# Substitutions in a minibinder against a PIN domain-containing protein

The target was a PIN domain-containing protein from Mycobacteriales.

Target sequence: MTAPNDQPSLYLLDNSVMSHFWNSSTIKHAIRQLAVSGSLCACTVTMDEARYSARNKADLAVVTELYGRSFRWLTAGVEVEAIVADIRSALWSIGAGRGAQTTDVQIAATAMRHNAIVVHNDTDFITIGRAVPELKQLRIRPEHPQ

Starting minibinder sequence: SRLSPEEVRERAERYYEEALERYPEILEGFLEALKTATDEEAALEIETTLSLVDAWLFKYAIFEPEEDAERLRDELKREVRERAEEVLRRRR

Folding the sequences together gives this model.
């Protein structure tokens, strides 16, 4: 028996999809549909990965403007550490203990803390999902292979 | 709660207005900075301003048909480039 789902959907956008917004019609349309049906979210890790990917100071200014204006913020809080540890333990239990980057595990844990859906195109989240089936996730592939 | 078509249109209109309200002030500040910029500083200012157009139009592009958002994006970027070229030409 499942509880009624009357909460707005929260979509935590991984950089593997956000980085393609202006150059993939498939990604753009998918993100548009998510924004119509729920809230587009970011967290410290996804924002810092975007900053880390900046090519120069001009790109960094753009990332700062975009993330400061566009997303609902999901805080990690102290509870996320316990979830991170549980995810990593589950990964080791299936023989994939090193099968997902530390940042991706933190993103997944933040999403689970907030009952959010990780939106991505990164196989690390598929691997996490094998170990932790309760991770809510949505993979969006661009119309052309990367 | 999924947004209704009316709510989507209202958001698109609001974000269009927000983007265009800020654009002239930002363009003016950018062009003023170029008047005294070194070549290196001018290149950075141009690159930053072109990228900021994308950031301002992001929320509009979410709720507006892709062709219209792309057209506006291209128009604003073209204006930034043309106005920058005029300033740089005049100062030299």
């Amino acid at each position: 028996m499942t509880a009624p789902n009357d909460q707005p959907s929260l979509y935590l956008l991984d950089n593997s999809v956000m980085s393609h917004f202006w150059n993939s019609s498939t990604i753009k349309h998918a993100i548009r549909q998510l924004a119509v049906s729920g809230s587009l979210c970011a967290c410290t890790v996804t924002m810092d990965e975007a900053r880390y990917s900046a090519r120069n100071k001009a790109d960094l200014a753009v990332v700062t403007e975009l993330y400061g204006r566009s997303f609902r913020w999901l805080t990690a809080g102290v509870e996320v550490e316990a979830i991170v540890a549980d995810i990593r333990s589950a990964l080791w239990s299936i023989g994939a203990g090193r099968g997902a980057q530390t940042t991706d595990v933190q993103i997944a844990a933040t999403a689970m803390r907030h009952n959010a859906i990780v939106v991505h195109n990164d196989t690390d989240f598929i691997t996490i999902g094998r170990a932790v089936p309760e991770l809510k996730q949505l993979r969006i592939r661009p119309e052309h292979p990367q | 709660s999924r947004l209704s078509p009316e709510e989507v249109r209202e958001r698109a209109e609001r974000y269009y207005e927000e983007a265009l309200e800020r654009y002239p002030e930002i363009l003016e500040g950018f062009l003023e900075a170029l008047k005294t910029a070194t070549d290196e500083e001018a290149a950075l200012e141009i690159e930053t301003t072109l990228s900021l157009v994308d950031a301002w139009l992001f929320k509009y592009a979410i709720f507006e048909p892709e062709e219209d958002a792309e057209r506006l994006r291209d128009e604003l970027k073209r204006e930034v480039r043309e106005r920058a070229e005029e300033v740089l030409r005049r100062r030299r």

All structures and changes in binding were predicted by a computational model, not measured.

## Candidate 1: F58Y

Phe58, in binder helix 2, lay among target Met18, Phe21, Leu66, Ser70 and Phe71. Replacing it with tyrosine gave a candidate that was inferior by the score, so the starting sequence remained the working design. Tyr58 kept all of these contacts except Ser70. Its added hydroxyl was probably hard to accommodate in such a nonpolar pocket.

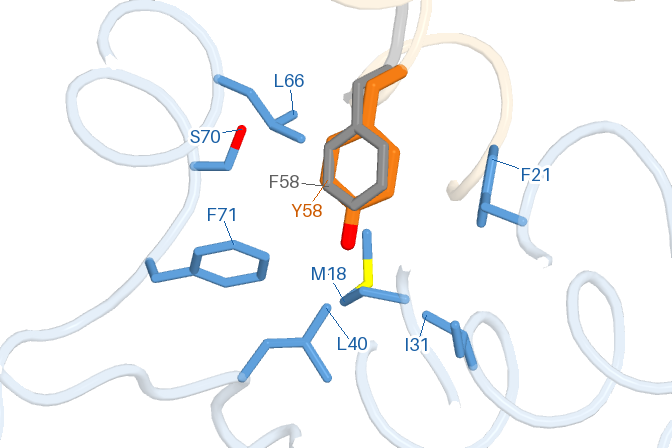
F58Y near target Met18, Phe21, Leu66, Ser70 and Phe71, with the old side chain gray, the new one orange and target residues blue. Throughout, dashed lines are the polar contacts of just the one model drawn; a bond that most other predictions lack is treated as absent in the text.

## Candidate 2: S1L

Leucine replaced the binder's first residue, Ser1, which only grazed target Pro8, Val36 and Ser37. The score was essentially unchanged, and serine stayed. Leu1 brushed the same valine and serine, and a chain end was perhaps too mobile to bury the larger side chain.

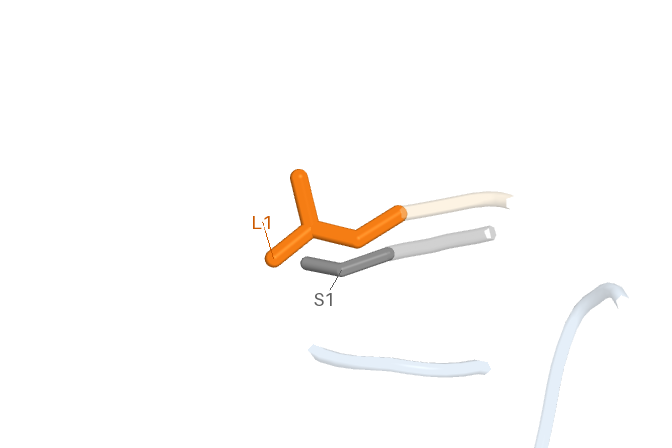
S1L, with no target residue close enough to be drawn.

## Candidate 3: E47Q

Glu47, in binder helix 2, held its negative charge near that of target Asp59. A candidate with neutral glutamine here scored on a par with the working design and was not adopted. Gln47 removed the pairing of like charges and made faint contact with target Arg55. Any relief from repulsion may have been offset by weaker attraction to that arginine.

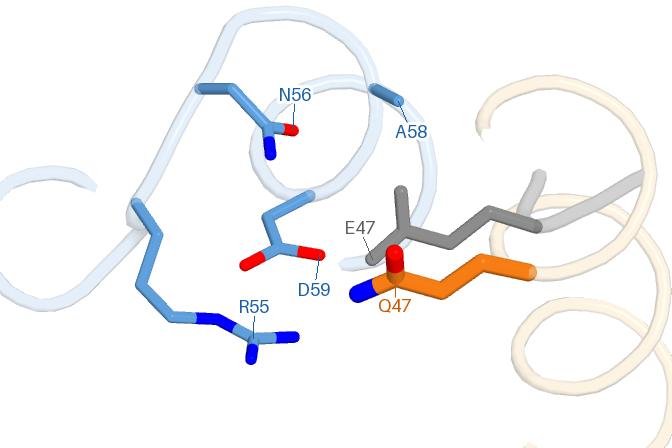
E47Q beside target Arg55, Asn56, Ala58 and Asp59.

## Candidate 4: R22H

Histidine took the place of Arg22 in binder helix 1, which formed a salt bridge with target Glu65 but also lay near the positive target Arg69. By the score the two versions were comparable, and arginine was retained. His22 had no persistent contact with the target, so an attraction and a repulsion had plausibly been removed together.

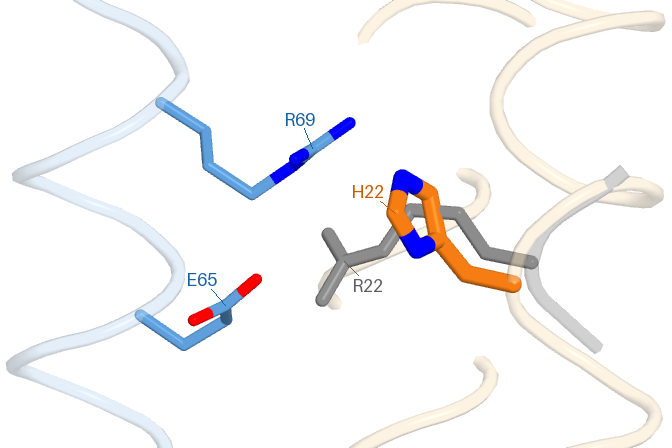
R22H with target Glu65 and Arg69.

## Candidate 5: L57K

Leu57, in binder helix 2, made only glancing contact with target Trp22. The lysine substitution proved far inferior by the score and was discarded. The candidate could not be placed reliably on the target, leaving no contacts to interpret. One possibility is that leucine supported the binder's own nonpolar packing, which a charge would disturb.

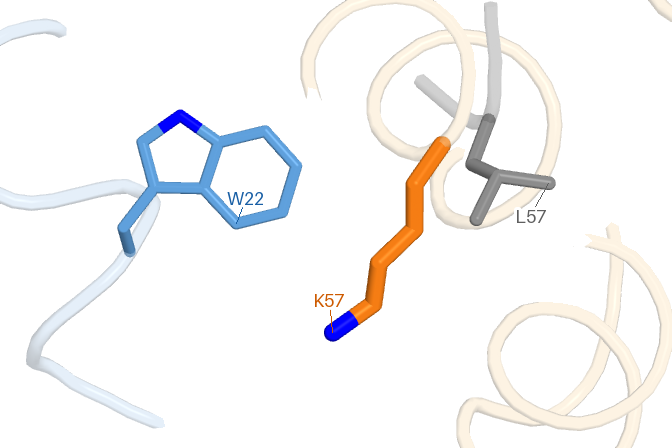
L57K next to target Trp22.

## Candidate 6: S51M

Ser51, which rested against target Val62 from binder helix 2, was changed to methionine. This made little difference to the score, and the working design stood. Met51 still met Val62, while binder Ala61 and Arg73 lost their contacts with target Trp22. The longer side chain found no new partner, which may explain the lack of gain.

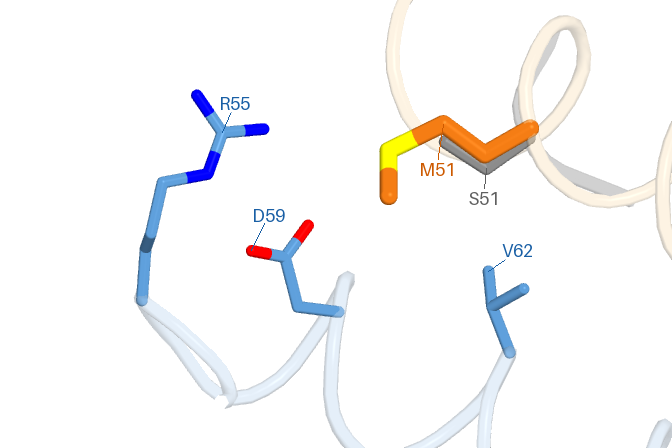
S51M near target Arg55, Asp59 and Val62.

## Candidate 7: E64A

Glu64, in the binder loop after helix 2, made only marginal contact with target Arg32. With alanine in its place, the candidate was far superior by the score and became the working design.

The backbone of Ala64 formed a hydrogen bond with Arg32, and binder Ile62 exchanged its contact with target Ile31 for one with target Leu40. Since the new bond used the main chain, the benefit was probably indirect: a small, neutral side chain may have let the loop settle more closely. A glutamate near an arginine does not necessarily form a useful salt bridge.

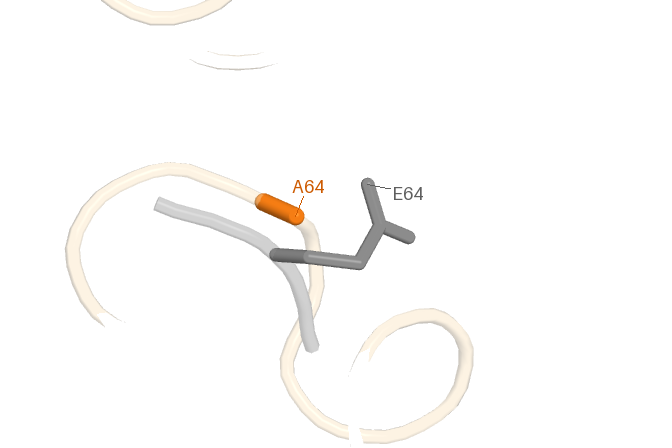
E64A, with no target residue within drawing range.

## Candidate 8: F63P

Proline was substituted for Phe63, which ended binder helix 2 and leaned on target Ala35. The score placed this candidate far below the working design, and Phe63 stayed. Pro63 lost the Ala35 contact and only skimmed target Arg32. Elsewhere, binder Asp54 gained a backbone hydrogen bond to target Trp22, binder Ala55 met target Val62, and binder Leu52 left target Glu65. Besides removing the aromatic ring, proline restricts the backbone and lacks an amide hydrogen, so it may have distorted the helix end.

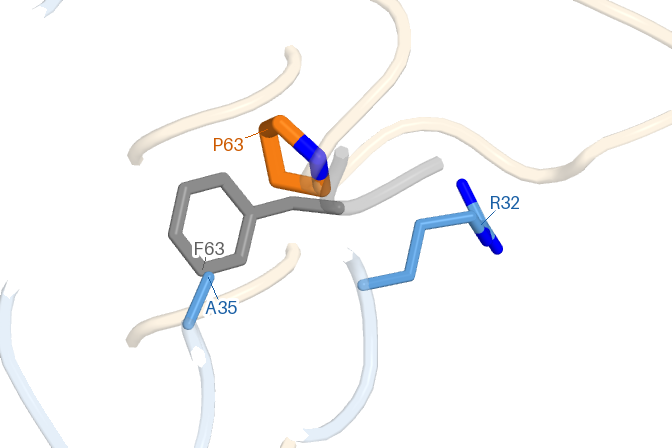
F63P with target Arg32 and Ala35.

## Candidate 9: I62W

Ile62, in binder helix 2, touched target Phe21, Arg32 and Leu40, and its backbone hydrogen-bonded to Arg32. Tryptophan here was inferior by the score and was not kept. Trp62 retained Phe21 and Leu40 and reached target Ala35, Ser70 and Phe71, but lost both interactions with Arg32. The bulky ring apparently gained its wider reach at the cost of a more valuable fit against the arginine.

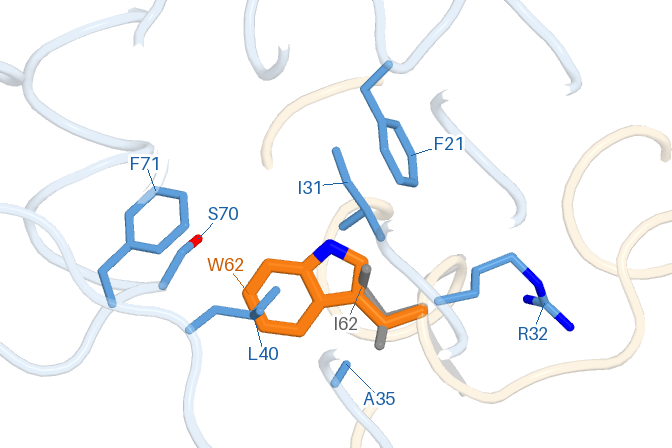
I62W among target Phe21, Arg32, Ala35, Leu40, Ser70 and Phe71.

## Candidate 10: W56V

Valine replaced Trp56, a residue of binder helix 2 with no consistent target contact. The result was superior by the score, and W56V joined E64A in the working design. Val56 lay against target Glu65, and binder Arg22 now pressed against that glutamate too. Removing a large, unengaged ring likely allowed a closer fit around it.

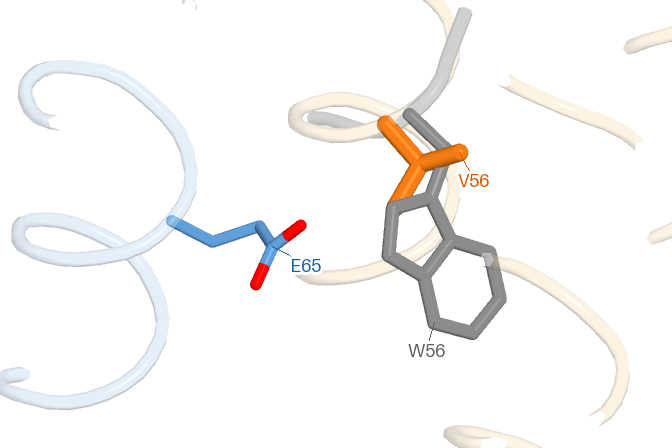
W56V beside target Glu65.

## Candidate 11: D54I

Asp54, in binder helix 2, sat against target Trp22. Changing it to isoleucine produced a far inferior score, and aspartate was kept. No dependable binding arrangement was predicted, so contacts could not explain the loss. The charge or polarity of aspartate may have mattered despite its aromatic neighbor.

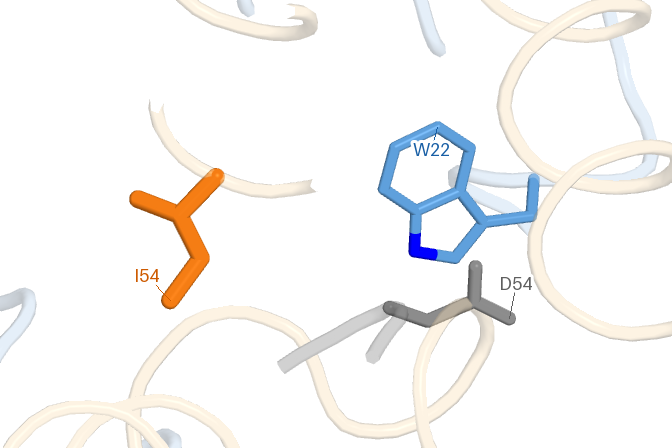
D54I laid onto the working design's earlier pose, with target Trp22.

## Candidate 12: R2P

Arg2, in the binder's opening loop, hydrogen-bonded to target Gln33 and Ser37 and touched target Val36. Its proline replacement was about equal by the score and was not carried forward. Pro2 kept only the Val36 contact, suggesting that the hydrogen bonds added little, as is common where water competes for them.

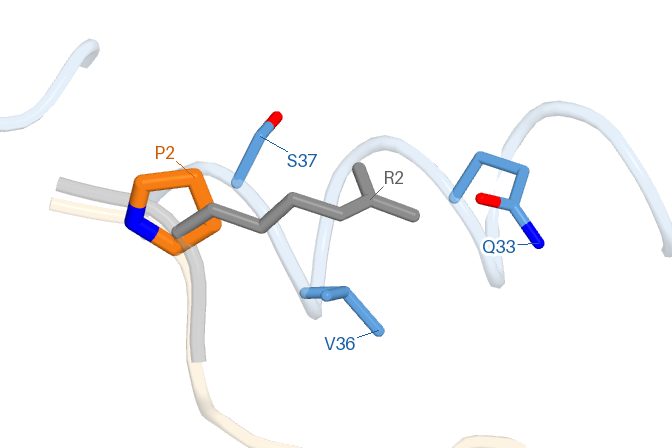
R2P near target Gln33, Val36 and Ser37.

## Candidate 13: D54L

Binder Asp54, the neighbor of target Trp22, was next replaced by leucine. By the score this candidate was far inferior, leaving the working design unchanged. Leu54 still touched Trp22, but binder Arg22, Glu47 and Ile62 lost their packing against target Glu65, Arg55 and Leu40, respectively. Such scattered losses suggested a shift in the binder's seating. Leucine suits helices well, so poor helix formation was an unlikely cause.

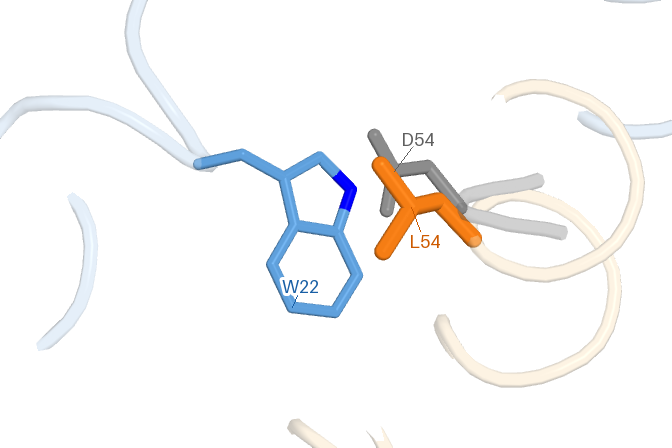
D54L beside target Trp22.

## Candidate 14: F58S

Serine replaced binder Phe58, which by now contacted target Met18, Phe21, Leu40, Leu66, Ser70 and Phe71. The substitution was set aside as far inferior by the score.

Ser58 gave up all those contacts for a hydrogen bond to target Trp22. Binder Lys59 lost its hold on target Arg69, as did binder Glu47 its packing against target Arg55. A backbone hydrogen bond from binder Asp54 to Trp22 and a contact between binder Ile62 and target Ile31 did not compensate. Together with F58Y, this implied that the pocket favored a side chain both large and nonpolar.

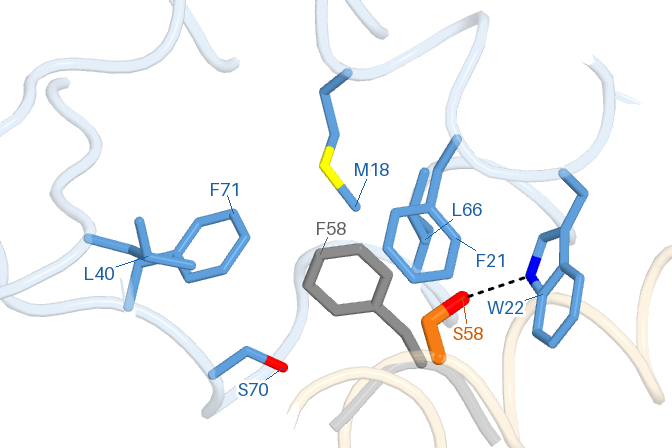
F58S among target Met18, Phe21, Trp22, Leu40, Leu66, Ser70 and Phe71.

## Candidate 15: D54V

Valine was tried in place of binder Asp54, against target Trp22. The working design was far superior to this candidate by the score and was retained. Val54 kept the Trp22 contact, which binder Phe58 gained and binder Ala61 lost. As with leucine, binder Arg22 and Glu47 no longer nestled against target Glu65 and Arg55. The poor showing of three differently shaped nonpolar residues pointed to a role for the carboxylate, although the contacts did not reveal what it was.

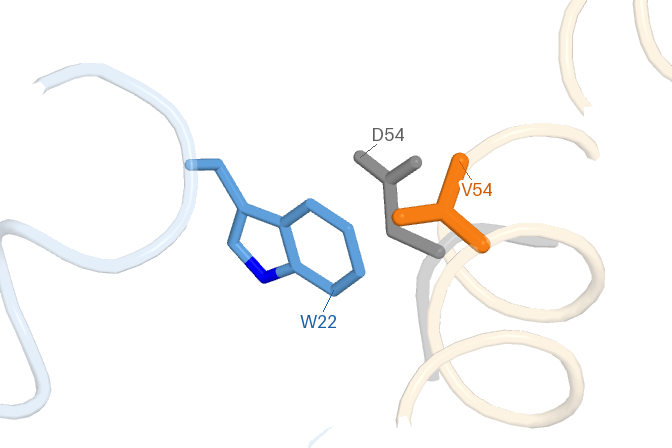
D54V with target Trp22.

## Candidate 16: E70D

Glu70, in binder helix 3, formed a salt bridge with target Lys28. Shortening it to aspartate left the score about level, and glutamate stayed. Asp70 made the same bridge, presumably because the flexible lysine could reach either acid.

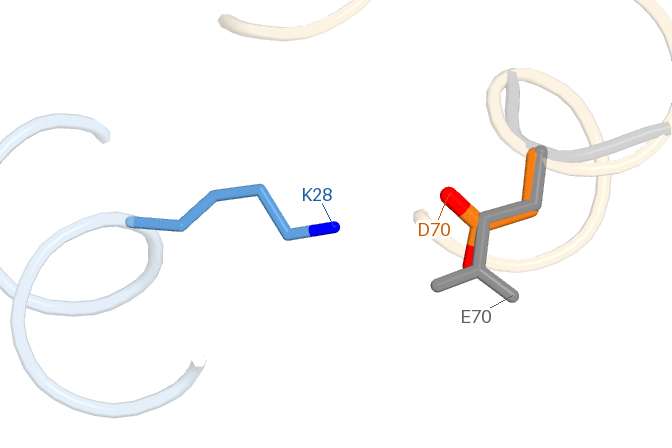
E70D next to target Lys28.

## The final design: W56V and E64A

The best design of the series carried W56V and E64A. It was far superior to the starting sequence by the score, and its interface was predicted with confidence.

Final sequence: SRLSPEEVRERAERYYEEALERYPEILEGFLEALKTATDEEAALEIETTLSLVDAVLFKYAIFAPEEDAERLRDELKREVRERAEEVLRRRR

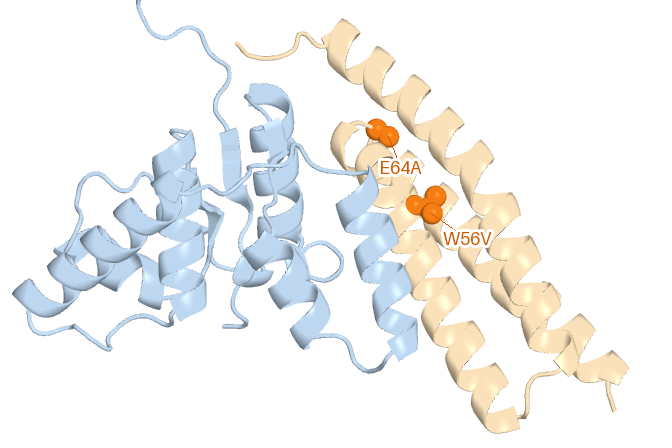
The final complex, with the target pale blue, the binder pale orange and the side chains from W56V and E64A as orange spheres.

## What the predictions favored

Binder helix 2 carried most of the modelled interface. The predictions favored phenylalanine at position 58 for the pocket around target Met18, Phe21, Leu66 and Phe71, isoleucine over tryptophan at 62, and phenylalanine over proline at 63. Smaller side chains suited two sites: valine at 56, against target Glu65, and alanine at 64, whose backbone joined those of binder Ala61 and Ile62 in hydrogen-bonding to target Arg32.

Around this core, binder Arg22 paired with target Glu65, binder Glu47 with target Arg55, and binder Glu66 and Glu70 with target Lys28. The substitutions tried at binder positions 22, 47 and 70 mattered little, as did those at 1, 2 and 51.

For predicted binding, the changes to avoid in the binder were a hydroxyl-bearing or small residue at 58, much greater bulk at 62, proline at 63, lysine in place of Leu57, and an aliphatic side chain in place of Asp54.